The target is a DUF2795 domain-containing protein from Cupriavidus.

Target sequence: MANDKRPQGNPRPDRWDPDALGQALRGLDYPATRGALISTARDNAADDAIVDALMGIPEQNYRNAAEVSEAVARQLGA

Starting nanobody, numbered sequentially along the chain: QVQLQESGGGLVQAGGSLRLSCAASGRISSNFVMGWFRQAPGKEREFVAAVFLSSGFAYYADSVKGRFTISRDNAKNTVFLQMNSLKPEDTAVYYCAGLDENFLSRTEEYYDYWGKGTQVTVSS

Predicted structure:
Amino acid sequence: MANDKRPQGNPRPDRWDPDALGQALRGLDYPATRGALISTARDNAADDAIVDALMGIPEQNYRNAAEVSEAVARQLGA
Amino acid sequence: QVQLQESGGGLVQAGGSLRLSCAASGRISSNFVMGWFRQAPGKEREFVAAVFLSSGFAYYADSVKGRFTISRDNAKNTVFLQMNSLKPEDTAVYYCAGLDENFLSRTEEYYDYWGKGTQVTVSS
Repeated sequence: MANDKRPQGNPRPDRWDPDALGQALRGLDYPATRGALISTARDNAADDAIVDALMGIPEQNYRNAAEVSEAVARQLGA
Repeated sequence: QVQLQESGGGLVQAGGSLRLSCAASGRISSNFVMGWFRQAPGKEREFVAAVFLSSGFAYYADSVKGRFTISRDNAKNTVFLQMNSLKPEDTAVYYCAGLDENFLSRTEEYYDYWGKGTQVTVSS
């Protein structure tokens, strides 16, 4: 059976979900600043864990999804 | 159009290693993501691993972390799946998949391009 349900419950700071990040940033135009990432994630009703991770990534101009994904993974998986 | 071609499948004993390759031909962007899904008989297809071609940043399913490594060769638009410490439950058809968008996904419905699959059989 397909098991593509989104994670539920409390934040999981030691785990990240690329689908949750992708959904959080849908509609984003790159390059993007951290502020634009956070604003987009909130507009898309992202889980608190994703928003918290975005608040912790470096201030820089993110050029594509790979840079954001790597930064979020470092923030969550240290 | 993008076409994906897998190679490297075969029969291997448990504990052994096998390396799969997937070559992409056609026009792809710098945001292309390539990955692997697998399907055992009677089961749904499941995510294995994927990598951003632009950076080499990769994500793995929990069931394969530490045993499988995905890598890329951008000069050839090719990704590799190095499979070590193989177990009988790794037996499946392995599909290369491609996503020419701005994110990496574990969800097969987001992937637009698919290879025909290569059989991996792990005997006990």

All structures and outcomes described here are computed predictions, and none comes from an experiment.

The first variant carries L104F in the binder's CDR3, where Leu104 rests against Pro18 of the target. It scores far below the starting design, which remains the template for further edits. No reliable binding pose emerges. The larger, more rigid phenylalanine may be hard to accommodate in this setting, although there are no contacts to confirm that.

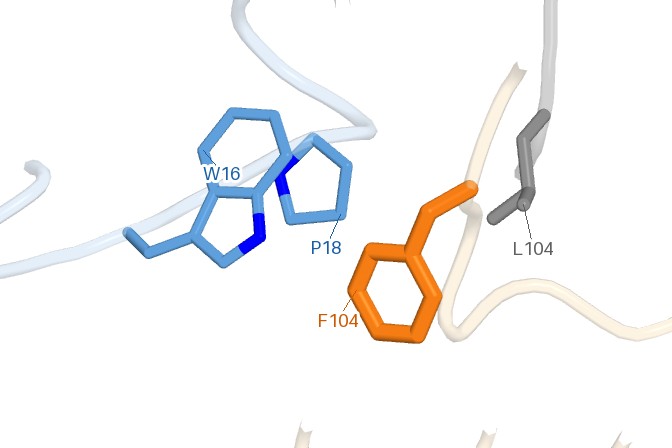
L104F is shown beside target Trp16 and Pro18, with the old side chain in gray, the new one in orange and target residues in blue. Only one of the repeated predictions is pictured each time, with dashes for its possible hydrogen bonds; some don't hold up in repeat predictions, and the text doesn't count them.

S105E changes the neighboring CDR3 residue, a serine that hydrogen bonds to target Asp19. This variant is expected to be a much weaker binder and is set aside. The model cannot place it with confidence. A likely reason is that glutamate replaces a small hydrogen-bond donor with a longer, negatively charged side chain next to the target's own carboxylate.

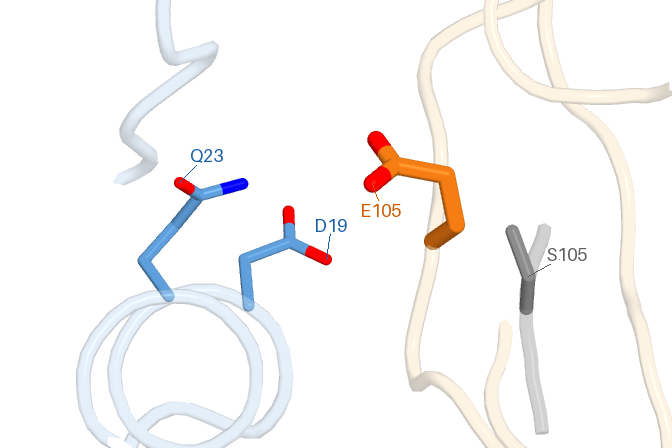
S105E is shown with target Asp19 and Gln23.

The next variant combines V33I+F52Y+Y59D+L104F. Binder Val33, in CDR1, has no steady contact with the target. In CDR2, Phe52 lies on target Ala65, Ala66 and Ser69, while Tyr59 packs against target Trp16 and Pro18 and hydrogen bonds to the Trp16 backbone. Binder Leu104 touches Pro18, as before. The combination is predicted to bind more tightly and becomes the template.

Ile33 still makes no steady contact. Tyr52 covers Ala66 and Ser69 and adds a hydrogen bond to Ser69, Asp59 touches and hydrogen bonds to Trp16, and Phe104 sits on Pro18. Elsewhere, binder Phe103 extends its reach from target Gly22 to Leu21, Leu25 and Ala65, while binder Phe57 leaves Trp16 and binder Arg106 loses its salt bridge to target Asp17. The fuller nonpolar packing and the new bond to Ser69 may explain the gain, but no single edit can be credited. L104F, so costly alone, is at least tolerated in this company, which shows how much an edit can depend on its surroundings.

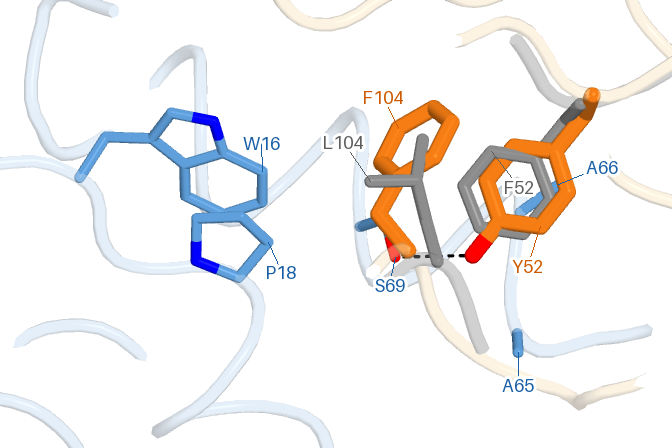
F52Y and L104F are shown with target Trp16, Pro18, Ala65, Ala66 and Ser69.

F103M alters the CDR3 residue that now spans two target helices, touching Leu21, Gly22 and Leu25 on one and Ala65 and Val68 on the other. The variant scores far below the template and is dropped. It has no dependable pose. Methionine is also hydrophobic, but its slender, flexible chain may fill this patch less well than a ring.

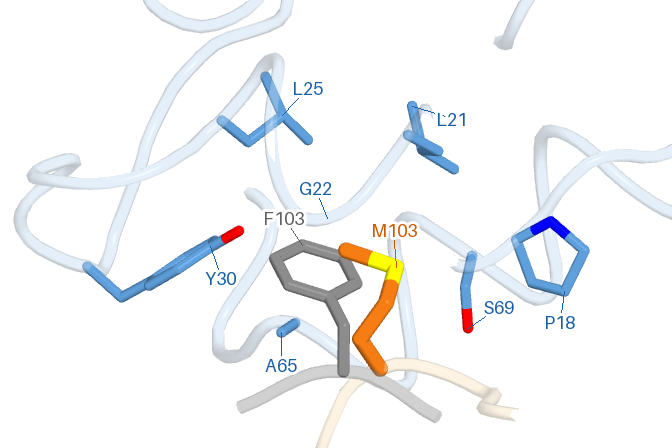
F103M is shown among target Leu21, Gly22, Leu25, Tyr30, Ala65 and Ser69.

Y110K replaces a CDR3 tyrosine that hydrogen bonds to target Gln23. The result is expected to be a stronger binder, and the edit is carried forward. Lys110 has no steady contact with the target, so the bond to Gln23 appears dispensable. A positive charge in the vicinity of target Asp19 may help, but the contacts themselves do not explain the improvement.

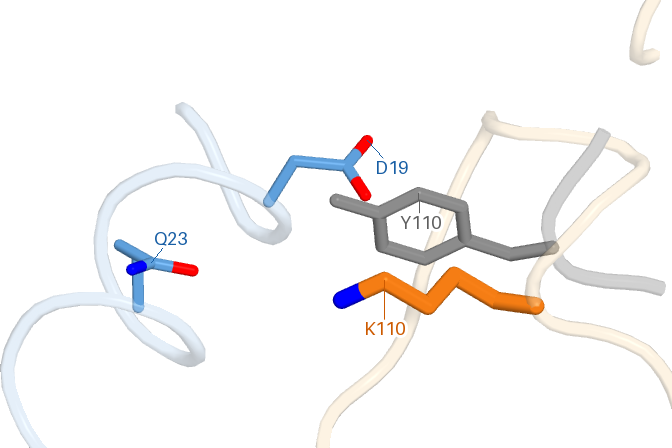
Y110K is shown with target Asp19 and Gln23.

In D59L, the binder gives up the aspartate that touches and hydrogen bonds to target Trp16. Predicted binding is much weaker, and Asp59 stays. Leucine packs against Trp16 and Pro18 but has no polar group to offer. Both tyrosine and aspartate hydrogen bond to Trp16 from this position, which suggests that the polar link matters more than added nonpolar contact.

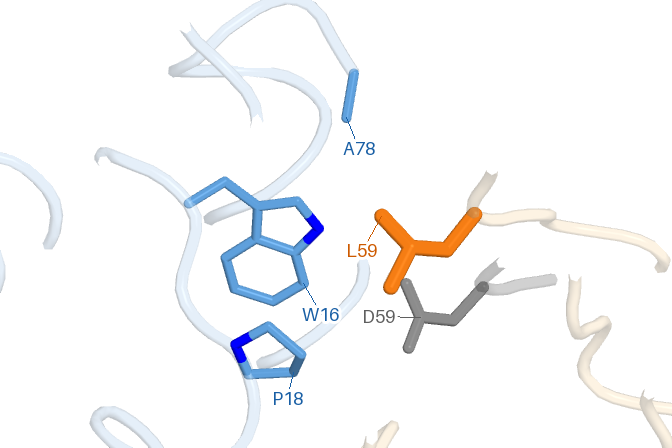
D59L is shown with target Trp16, Pro18 and Ala78.

N102Y enlarges a CDR3 asparagine that only grazes target Ala65. The variant scores below the template and is not kept. Tyr102 does pack against Ala65, so the contacts give no clear reason for the decline. The ring may carry a cost in loop shape that this small contact cannot repay.

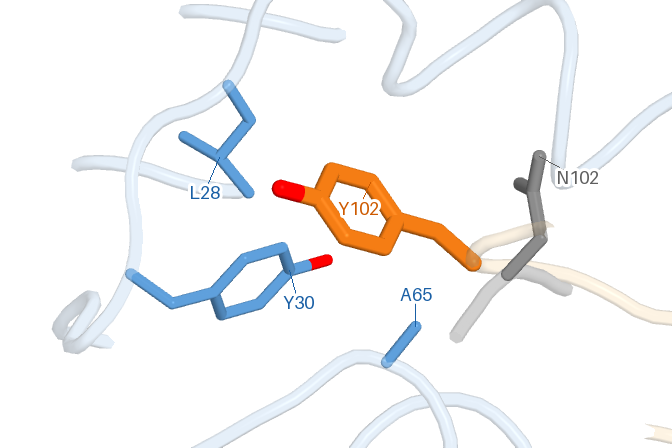
N102Y is shown with target Leu28, Tyr30 and Ala65.

Y52F+F57M+F103Y+S105R edits CDR2 and CDR3 together. In the template, Tyr52 packs on target Ala66 and Ser69 and hydrogen bonds to the latter, and Phe57 lies along target Ser69, Glu70 and Ala73. Binder Phe103 covers the patch around target Leu21 and Val68, and binder Ser105 bonds to Asp19. This variant is predicted to bind far more weakly, leaving the template unchanged. No convincing pose is found. The edits remove a bonding hydroxyl, trade a ring for a flexible chain, bring a hydroxyl to a nonpolar patch and put a long side chain in place of a small one. Any of these could be responsible.

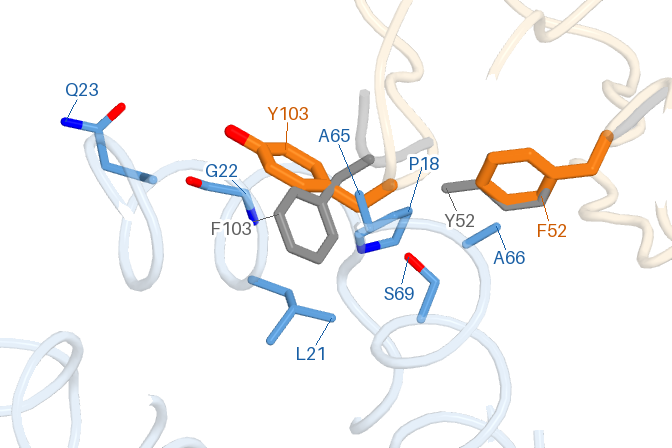
F103Y and Y52F are shown with the variant laid onto the earlier design's pose, near target Pro18, Leu21, Gly22, Ala65, Ala66 and Ser69.

L99R falls at the base of CDR3, where the binder's leucine has no steady target contact. It scores above the template and takes over that role. Arg99 makes no steady contact either, but binder Asn31 in CDR1 now packs against target Ala66. The effect is probably indirect, perhaps through the arrangement of the loops or through added positive charge toward a mildly acidic target.

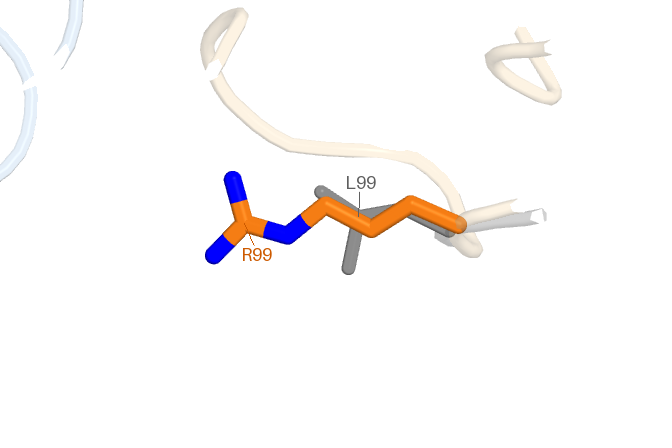
L99R is shown in close-up, with no target residue near enough to be drawn.

R106V shortens a CDR3 residue that packs on target Pro18 and uses its backbone to hydrogen bond to target Asp19. A much weaker binder is expected, so arginine is retained. Val106 merely brushes Arg15, Pro18 and Asp19, and the backbone bond is gone. Other contacts appear: binder Tyr52 packs on target Glu70, binder Ser55 hydrogen bonds to it, and the backbone of binder Phe104 bonds to target Ser69. They do not make up the loss. The short, branched valine probably covers Pro18 poorly and may hold the backbone away from Asp19.

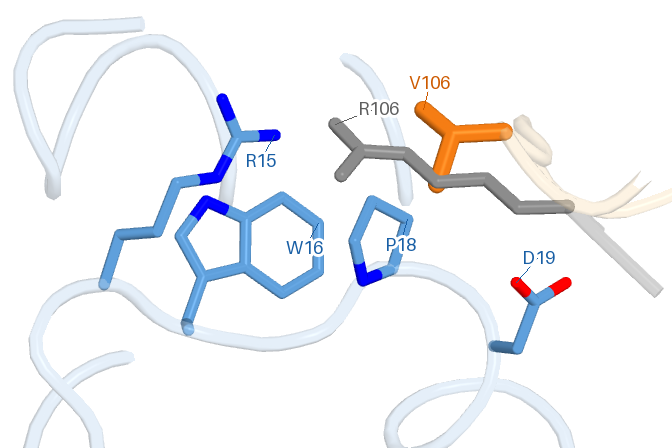
R106V is shown with target Arg15, Trp16, Pro18 and Asp19.

F103V+F104K+S105G+K110R rewrites much of CDR3. The binder's Phe103 bridges the two target helices, Phe104 rests on Pro18, Ser105 bonds to Asp19, and Lys110 lies at the fringe of Asp19 and Gln23. The variant falls far below the template in score and is discarded. Its position on the target is uncertain. Losing both rings and the serine hydroxyl plausibly strips the loop of much of its hold, though the effects cannot be separated.

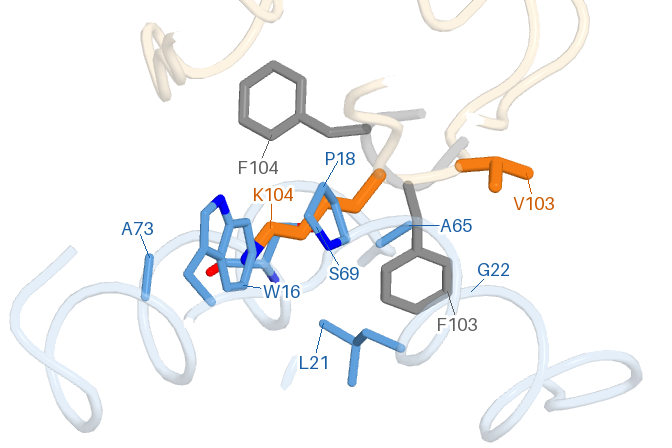
F103V and F104K are shown with the variant laid onto the earlier design's pose, near target Trp16, Pro18, Leu21, Gly22, Ala65 and Ser69.

F57Y adds a hydroxyl to the CDR2 ring that lies on target Glu70 and Ala73. The variant is predicted to bind much more weakly, and Phe57 is kept. Tyr57 touches the same residues and binder Ser55 gains a hydrogen bond to Glu70, but binder Asp59 loses its bond to target Trp16. The hydroxyl finds no partner of its own and may nudge CDR2 enough to break that link.

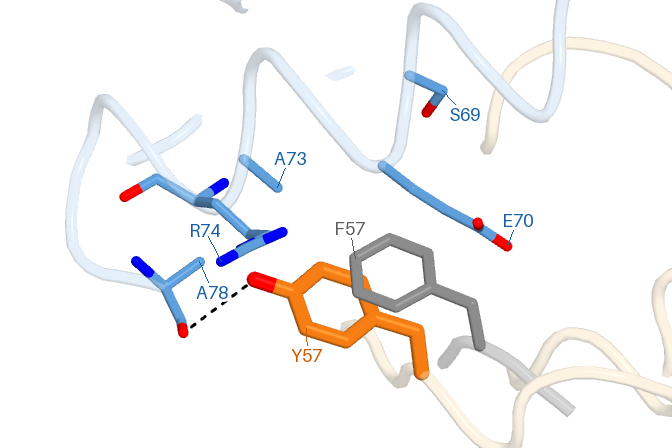
F57Y is shown with target Ser69, Glu70, Ala73, Arg74 and Ala78.

D59L is now made on the template that includes Arg99, where binder Asp59 still hydrogen bonds to target Trp16. It scores far below that template and is not adopted. Leu59 again packs on Trp16 and Pro18. This time binder Phe57 also reaches target Arg74, and binder Arg106 bonds to the Trp16 backbone. The same result in two backgrounds strengthens the inference that position 59 needs its own polar link to Trp16.

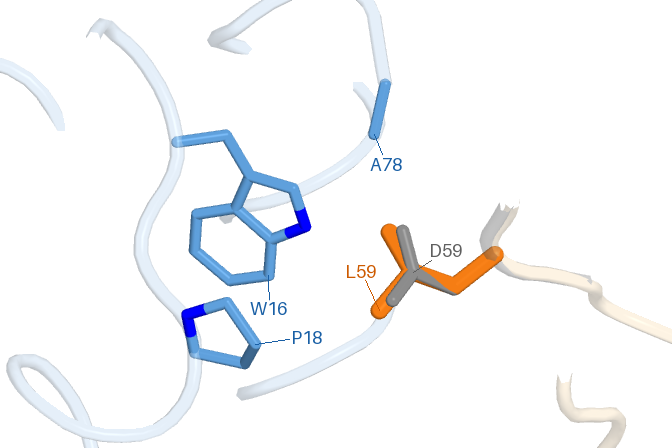
D59L is shown with the old binder laid onto the new pose, near target Trp16, Pro18 and Ala78.

Y52S+S105D+R106W+T107S changes the tyrosine that sits on target Ala66 and Ser69, along with the CDR3 stretch in which Ser105, the Arg106 backbone and Thr107 all hydrogen bond to target Asp19. Arg106 also packs on Pro18. This variant is expected to be a far weaker binder, and none of its edits is kept.

The binder shifts on the target. Ser52 scarcely reaches Glu70, and Asp105 packs on Pro18 with its charge close to the like charges of Asp17 and Asp19. Trp106 spreads over Arg12, Arg15, Trp16, Pro18 and Ala73, while Ser107 bonds to Arg12. Binder Asp59 exchanges its bond to Trp16 for a salt bridge to Arg15, among other rearrangements. Charge repulsion and the loss of the bonds to Asp19 probably outweigh the new contacts, although no one edit is isolated.

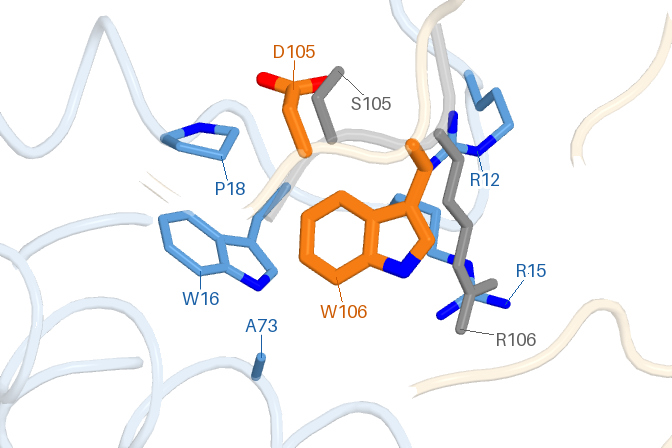
R106W and S105D are shown with the old binder laid onto the new pose, near target Arg12, Arg15, Trp16, Pro18 and Ala73.

F104Y puts a hydroxyl on the CDR3 ring that rests against target Pro18. Much weaker binding is predicted, so the template stands. Tyr104 still packs on Pro18, and binder Lys110 now touches Asp19. However, binder Asn31 leaves Ala66, Asp59 loses its bond to Trp16, and the Arg106 backbone lets go of Asp19. This site seems sensitive to exact fit, with one extra atom enough to unsettle contacts in all three loops.

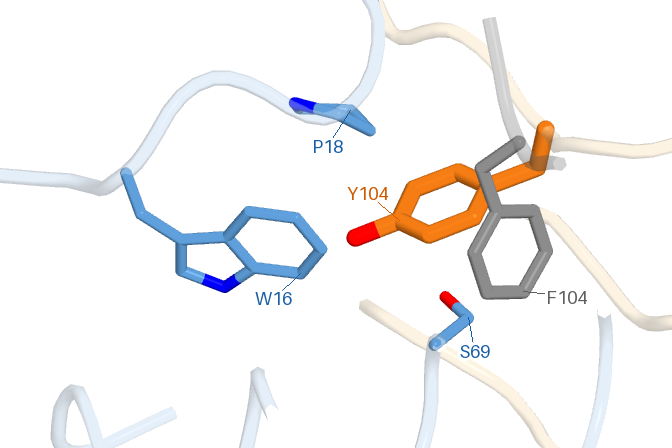
F104Y is shown with target Trp16, Pro18 and Ser69.

Y52L replaces the CDR2 tyrosine that packs on target Ala66 and Ser69 and hydrogen bonds to Ser69. The variant scores far below the template and is set aside. Leu52 touches Ala66 and Glu70 but no longer Ser69, and binder Asn31 loses Ala66. Hydrogen bonds from binder Ser55 to Glu70 and from the Phe104 backbone to Ser69 do not compensate. The flat ring and its hydroxyl probably both suit this helix face, where the target's side chains are small.

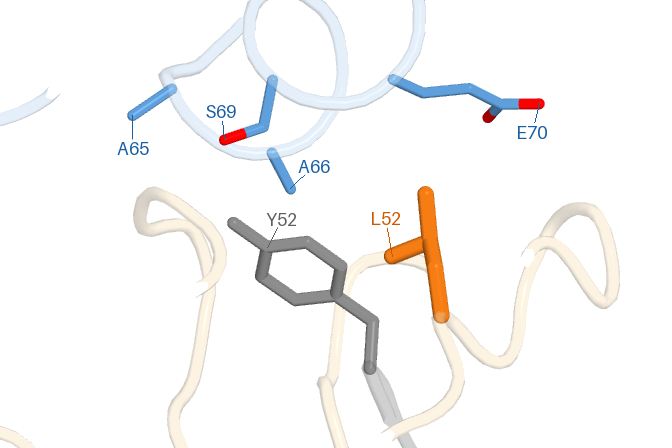
Y52L is shown with target Ala65, Ala66, Ser69 and Glu70.

D59A trims the binder's hydrogen-bond partner for target Trp16 to a methyl group. It is predicted to bind far more weakly, and aspartate remains. The model settles on no trustworthy pose. Since small and large aliphatic residues both fare poorly here, the missing polar group is a likelier cause than size.

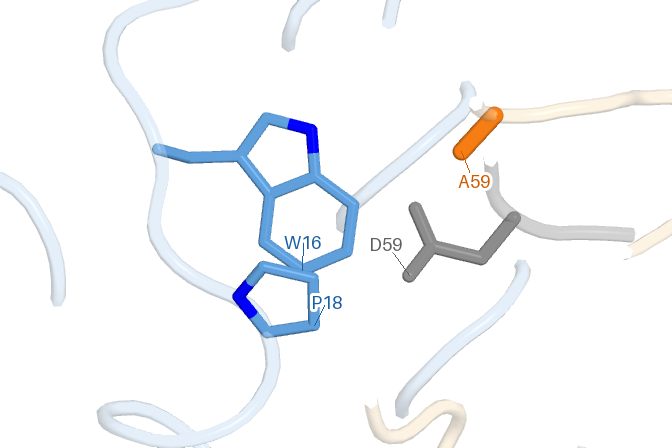
D59A is shown with target Trp16 and Pro18.

F103L places a branched aliphatic side chain where the binder's ring covers target Leu21, Gly22, Leu25, Ala65 and Val68. The variant scores about level with the template, which keeps Phe103. Leu103 holds the same patch except for Gly22 and also reaches Ser69, while binder Phe104 gains packing on Trp16 and a backbone bond to Ser69. Aromaticity therefore seems unnecessary. Given the result with methionine, the patch appears to prefer a bulky hydrophobic group with limited flexibility.

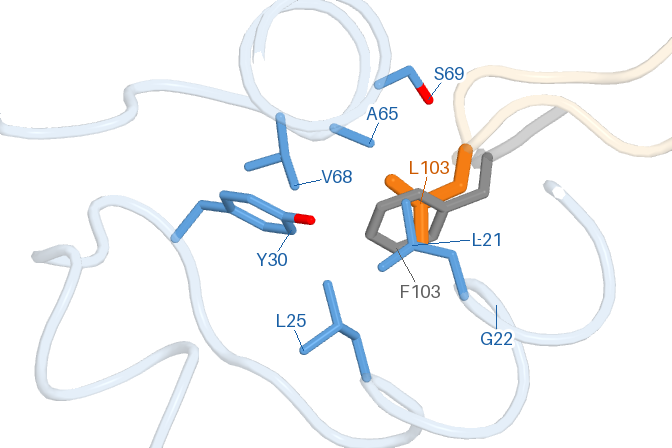
F103L is shown with target Leu21, Gly22, Leu25, Ala65, Val68 and Ser69.

The best design overall carries V33I+F52Y+Y59D+L99R+L104F+Y110K. It has a confidently modelled interface and is predicted to bind much more tightly than the starting nanobody.

Final sequence: QVQLQESGGGLVQAGGSLRLSCAASGRISSNFIMGWFRQAPGKEREFVAAVYLSSGFADYADSVKGRFTISRDNAKNTVFLQMNSLKPEDTAVYYCAGRDENFFSRTEEKYDYWGKGTQVTVSS

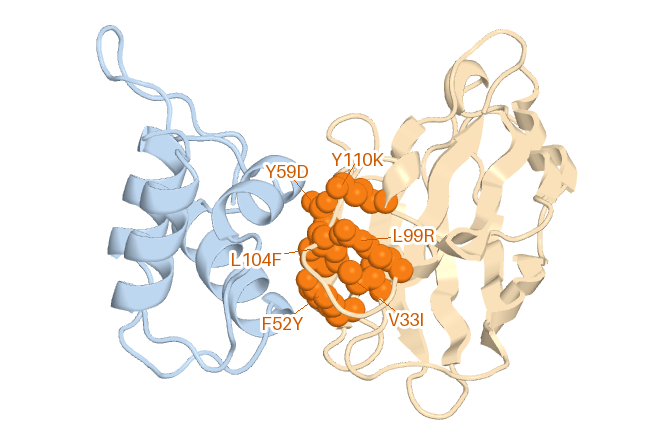
The whole final complex is shown with the target in pale blue, the binder in pale orange and the side chains that differ from the start as orange spheres.

On this target, the predictions favor a binder that fills the nonpolar patch formed by Leu21, Leu25, Ala65 and Val68 and holds polar links on either side. Binder position 103 serves that patch with phenylalanine or leucine. Phe104 rests on target Pro18, though it is favored only alongside the edits that accompanied it. Binder Ser105, the Arg106 backbone and Thr107 supply hydrogen bonds to target Asp19, and the long Arg106 side chain covers Pro18. In CDR2, the preferred residues are tyrosine at 52 for target Ala66 and Ser69, phenylalanine at 57 for Glu70 and Ala73, and a hydrogen-bonding residue such as aspartate at 59 for Trp16. Positive residues at binder positions 99 and 110 are also favored, without steady contacts of their own.

The predictions disfavor an acidic residue at binder position 105, aliphatic residues at 52 or 59, methionine at 103, valine at 106, and tyrosine at 57, 102 or 104. New contacts elsewhere, such as the recurring bond from binder Ser55 to target Glu70, do not rescue variants that loosen the hold on the target's Trp16, Asp19 or Ser69.